The target is a TetR family transcriptional regulator from Ligilactobacillus salivarius: MKKQQARRKEALGNSLLVLLRKEPLEKITVDQICREAGVHRSTFYRYFTDKFDLLKYSFLTFMVAELDPHDTINSVVTMIGNDKPLFRNVLINNNDVTLMNIITNMLSEQLLQGSKEDTENFTDINWVRNALSTSAVPEMTAKMIAGGVLTVVVDWVEQNFQTPEGELIDFFRNFMP

The starting binder is a 63-residue minibinder: SKFKFLSDDQVEELKRMAKKSGDKDAMDSEIAARVKRGAAEAGDDDDETFIEALEEIFAAVYA

The site centres on the target's helical stretch R41 to Y47, where R41 and R46 offer positive charge, S42 a hydroxyl and Y45 an aromatic ring. The binder faces it with helices 2 and 3. Every structure and binding effect here is computed, and none is measured. Each round alters the incumbent, the best design so far.

Q: What do the binder substitutions K24->I, D47->I and E55->G do in round 1?

A: Computed binding goes down sharply. K24, in helix 2, lay against the target's R41, while in helix 3 D47 formed a salt bridge with the target's R46 and E55 a hydrogen bond with its S42. The variant cannot be placed reliably, and no single loss can take the blame.

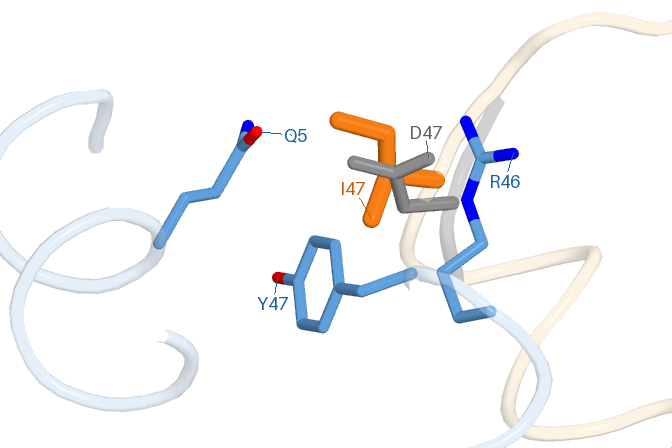
D47->I near the target's Q5, R46 and Y47, with the old side chain gray, the new one orange and the target's residues blue. Dashes in these pictures mark polar contacts in a single prediction; the text goes by what most predictions agree on, which may be fewer bonds.

Q: How does D47->M fare alone in round 2?

A: It ranks worse. No dependable binding mode emerges, but methionine is uncharged, so losing the salt bridge to the target's R46 is a likely cause.

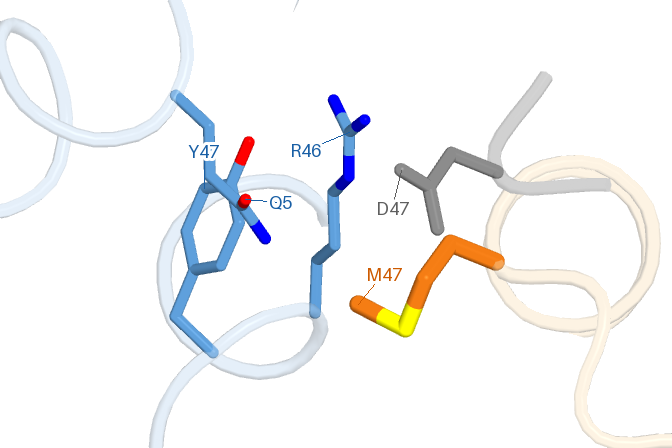
D47->M beside the target's Q5, R46 and Y47.

Q: What comes of D25->L, in helix 2, in round 3?

A: The design ranks far better and becomes the incumbent. The aspartate paired with the target's R41 and made hydrogen bonds to its V30 and Y45, whereas leucine only grazes the latter two. That hardly explains the gain, which may arise elsewhere: the binder's K36 now bonds to the backbone of target Y45, and its D47 rests against target Y47.

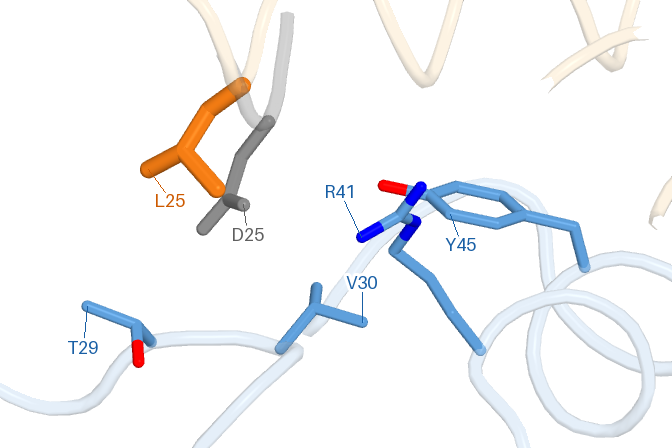
D25->L among the target's T29, V30, R41 and Y45.

Q: Round 4 combines D45->Y, E48->D and Y62->E. What follows?

A: The set is predicted to be severely damaging. The binder's loop residue D45 and helix 3 residue E48 formed salt bridges with the target's R46 and R8 respectively, while Y62 just brushed target R41. Removing one acid and shortening another may break both bridges, though the new complex is too uncertain to tell.

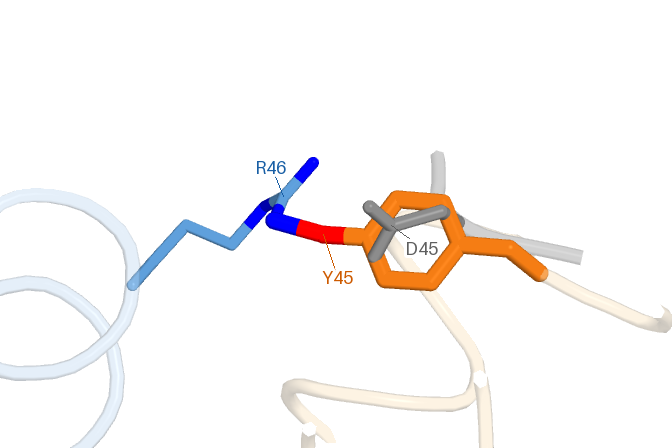
The binder's D45->Y next to the target's R46.

Q: Where do L25->D, R37->E and I51->M lead in round 5?

A: Computed binding goes up, and all three pass into the incumbent. The restored D25 lies against the target's T29 and V30 and again bonds to the V30 backbone. Binder position 37, in helix 2, has no lasting contact before or after. M51, in helix 3, covers the target's S42 and T43 as isoleucine did, perhaps fitting more easily because it is flexible. The credit cannot be divided among them.

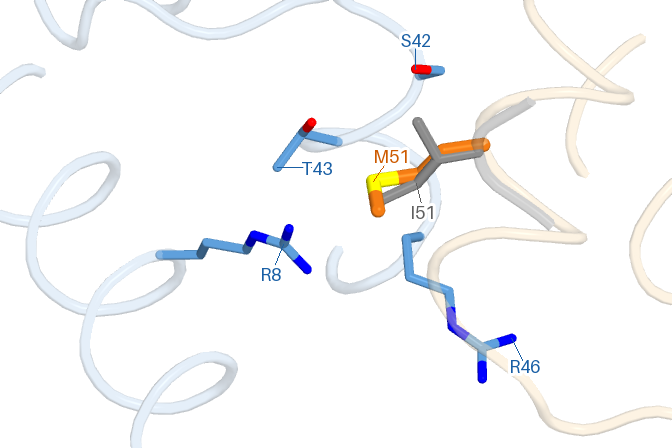
I51->M with the target's R8, S42, T43 and R46.

Q: What is the effect of F50->K, in helix 3, in round 6?

A: The variant is expected to be a much weaker binder. Phenylalanine lay against the target's Y45 and R46, and lysine keeps neither contact. A positive side chain is probably a poor replacement for a ring beside an arginine.

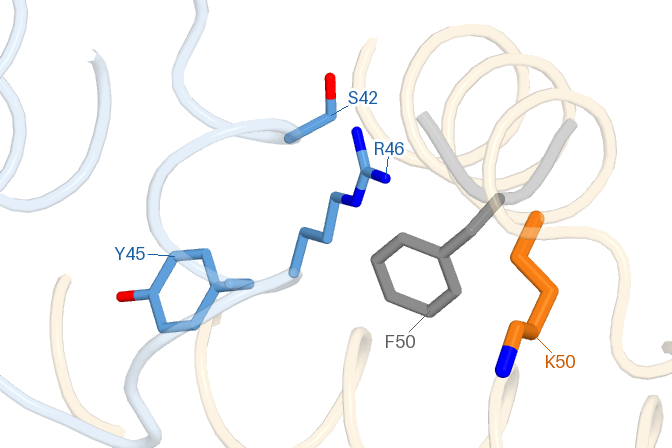
F50->K near the target's S42, Y45 and R46.

Q: How do D47->Y, F50->H and E55->Q perform in round 7?

A: They rank far worse. The new tyrosine reaches the target's R8 but cannot keep the salt bridge to its R46. Histidine touches target R46 but not Y45, and glutamine retains the hydrogen bond to target S42. The binder's E48 also loses its bridge to R8, so the new contacts may not repay the lost charge pairs.

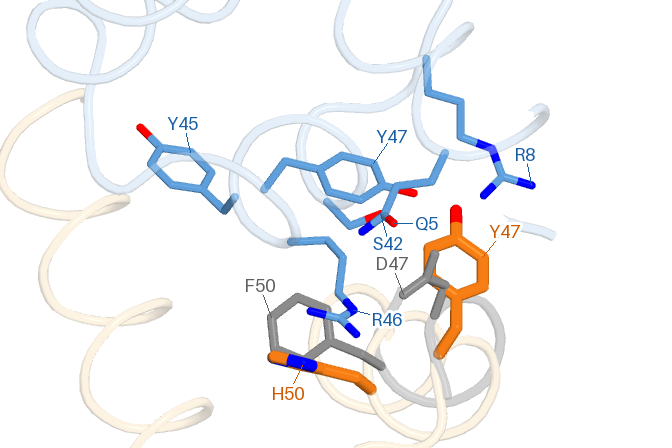
D47->Y and F50->H facing the target's R8, Y45, R46 and Y47.

Q: What happens with D25->L, D45->Y and D47->R in round 8?

A: Computed binding falls steeply. The model finds no trustworthy arrangement. Since leucine at 25 was favorable earlier, suspicion falls on removing two acids beside the target's R46 and adding a like charge there.

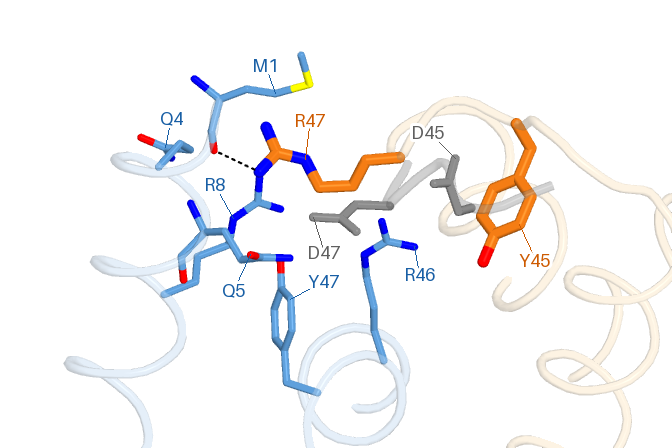
D47->R and D45->Y near the target's Q5, R8, R46 and Y47.

Q: Round 9 brings K24->E, D28->Y and M51->F. How do they compare?

A: Together they are predicted to be strongly deleterious. Glutamate removes a like charge near the target's R41 but finds no steady partner. Both new rings lie against the target around S42, yet binder position 28 gives up its salt bridge to R41, and the binder's D25 lets go of target V30. Added bulk may displace these polar contacts.

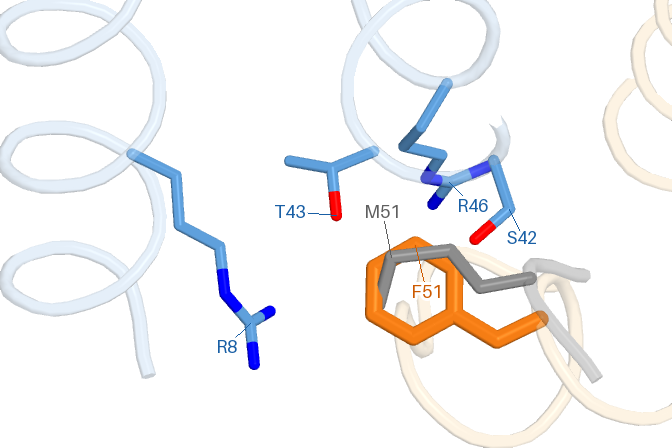
M51->F against the target's R8, S42, T43 and R46.

Q: What do A32->M, K36->E and F50->T yield in round 10?

A: The design ranks far worse. Methionine, in helix 2, touches the target's Y45 as alanine did, but binder positions 36 and 50 both disengage from that residue, and the binder shifts on the target. A looser hold around Y45 is a plausible cause.

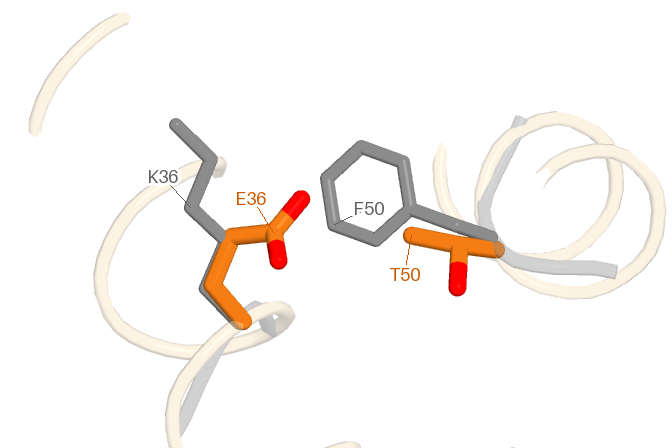
F50->T and K36->E, with the old binder laid onto the new pose and no target residue near enough to draw.

Q: And D25->F, D28->N and K36->I in round 11?

A: A much weaker binder is expected. These helix 2 side chains supplied hydrogen bonds to the backbone of the target's V30 and Y45 and a salt bridge to its R41. The replacements lack that chemistry, although their actual placement is uncertain.

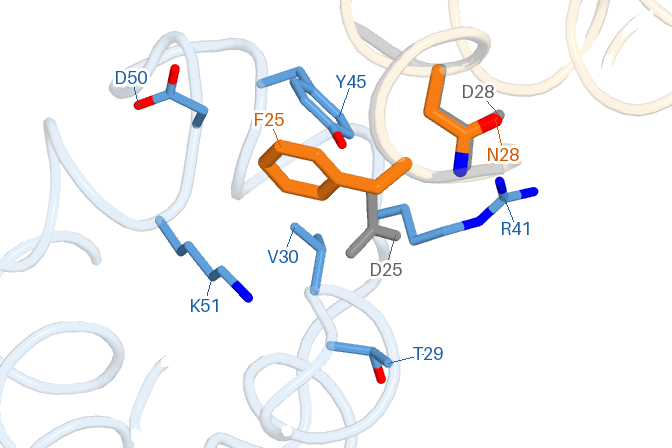
D25->F and D28->N, laid onto the earlier design's pose, near the target's T29, V30, R41 and Y45.

Q: How does round 12 turn out, with D28->L, S29->I and E55->H?

A: Computed binding drops a long way. The old side chains bonded to the target's R41, T49 backbone and S42 respectively. Leucine and isoleucine cannot make such bonds, but without a credible structure that explanation stays tentative.

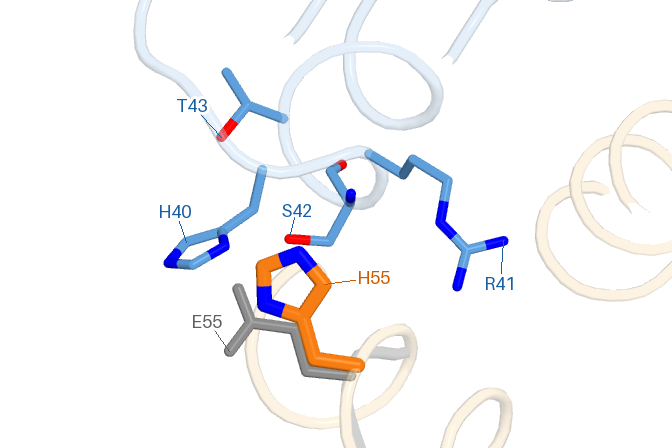
E55->H, laid onto the earlier design's pose, by the target's H40, R41, S42 and T43.

Q: What does L54->Q, in helix 3, do in round 13?

A: It is predicted to be highly damaging. Glutamine still touches the target's S42 and even adds a hydrogen bond to its backbone, while the binder's F50 slips off target Y45. One bond may not cover the cost of stripping water from an amide where leucine used to sit.

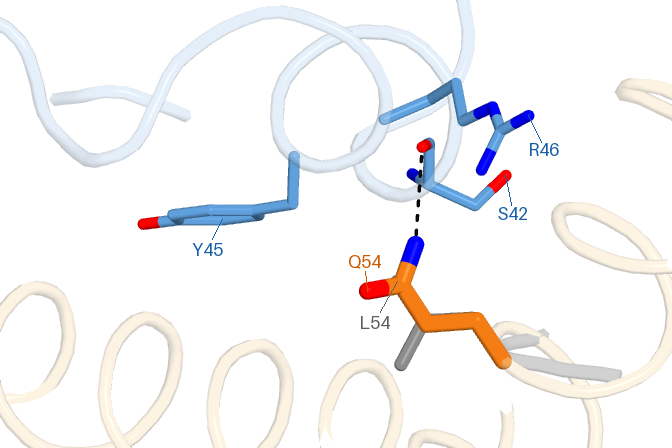
L54->Q with the target's S42, Y45 and R46.

Q: What about A33->S, in helix 2, in round 14?

A: It is predicted to be neutral, and the incumbent stays. Neither side chain keeps contact with the target, which probably explains the indifference.

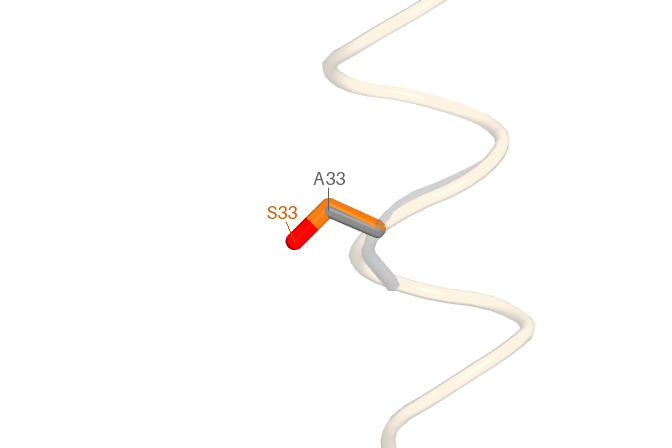
A33->S, with no target residue near enough to draw.

Q: How does E55->S rank in round 15?

A: About level with the incumbent, so it is not kept. Serine loses glutamate's packing against the target's H40 and S42 but preserves the hydrogen bond to S42. Length and charge appear dispensable here.

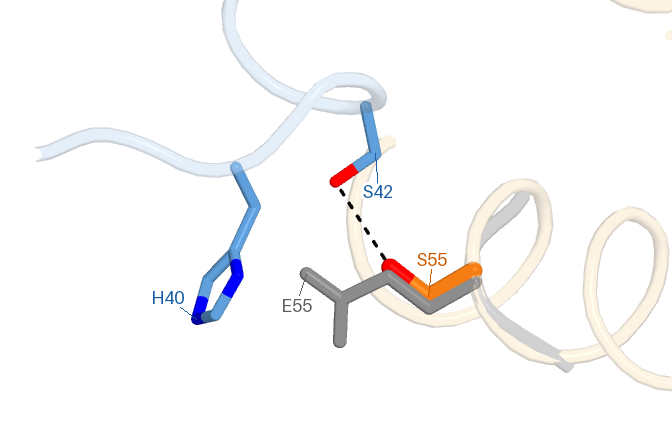
E55->S beside the target's H40 and S42.

Q: Round 16 tries K24->L, D45->W and F50->Y. What results?

A: Computed binding goes far down. Leucine makes no lasting contact, and tryptophan keeps the loop's backbone bond to the target's R46. The new tyrosine touches R46 but leaves target Y45, which also loses its hydrogen bonds to the binder's D25 and K36. Even an added hydroxyl may upset position 50, though this round does not isolate it.

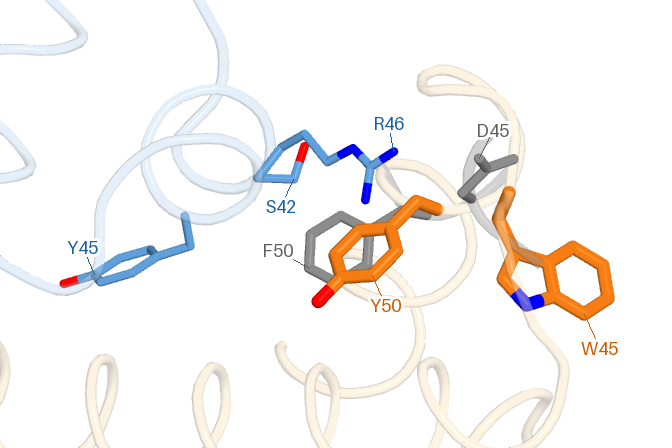
F50->Y and D45->W near the target's S42, Y45 and R46.

Q: What does D28->F do alone in round 17?

A: It ranks worse. The ring lies against the target's R41 and Y45, but the salt bridge to R41 disappears, and the binder's F50 parts from Y45. Packing seems an incomplete substitute for the charge.

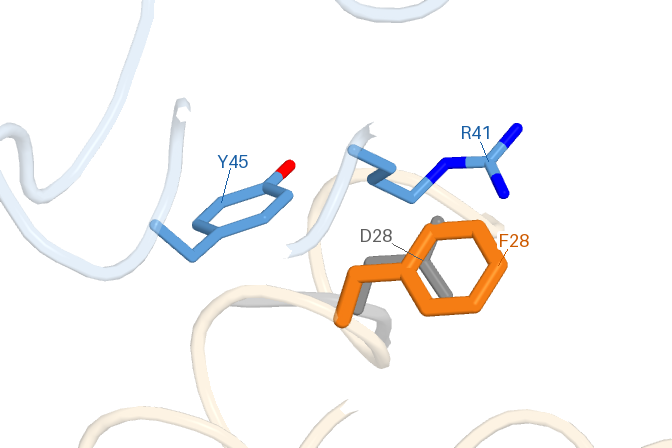
D28->F by the target's R41 and Y45.

The best design overall comes from round 5: SKFKFLSDDQVEELKRMAKKSGDKDAMDSEIAARVKEGAAEAGDDDDETFMEALEEIFAAVYA

It ranks far better than the start, and its interface is modelled with confidence. Because position 25 returns to aspartate, it differs only by R37->E and I51->M, which are never tested separately.

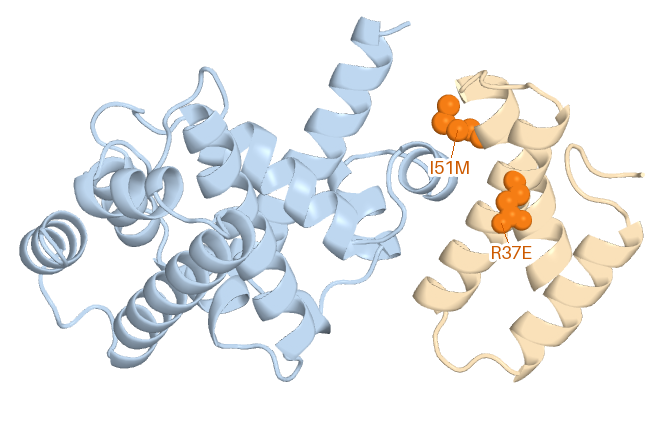
The final complex, with the target pale blue, the binder pale orange and the side chains that differ from the start as orange spheres.

The predictions favor a binder that meets this target's arginines with acids: D28 for R41 and D47 for R46, each supported by a single substitution, and less certainly E48 for R8. They also favor a nonpolar patch on the binder, with F50 and F58 against the target's Y45, and M51 and L54 over its S42. The binder's D25, S29 and K36 add hydrogen bonds to the target backbone, although leucine can also serve at 25, and serine is predicted to be tolerated at 33 and 55. The predictions argue against removing the acids at 28 and 47, placing polar side chains at 50 or 54, and trading a salt bridge for a bulky ring merely because it touches more of the target.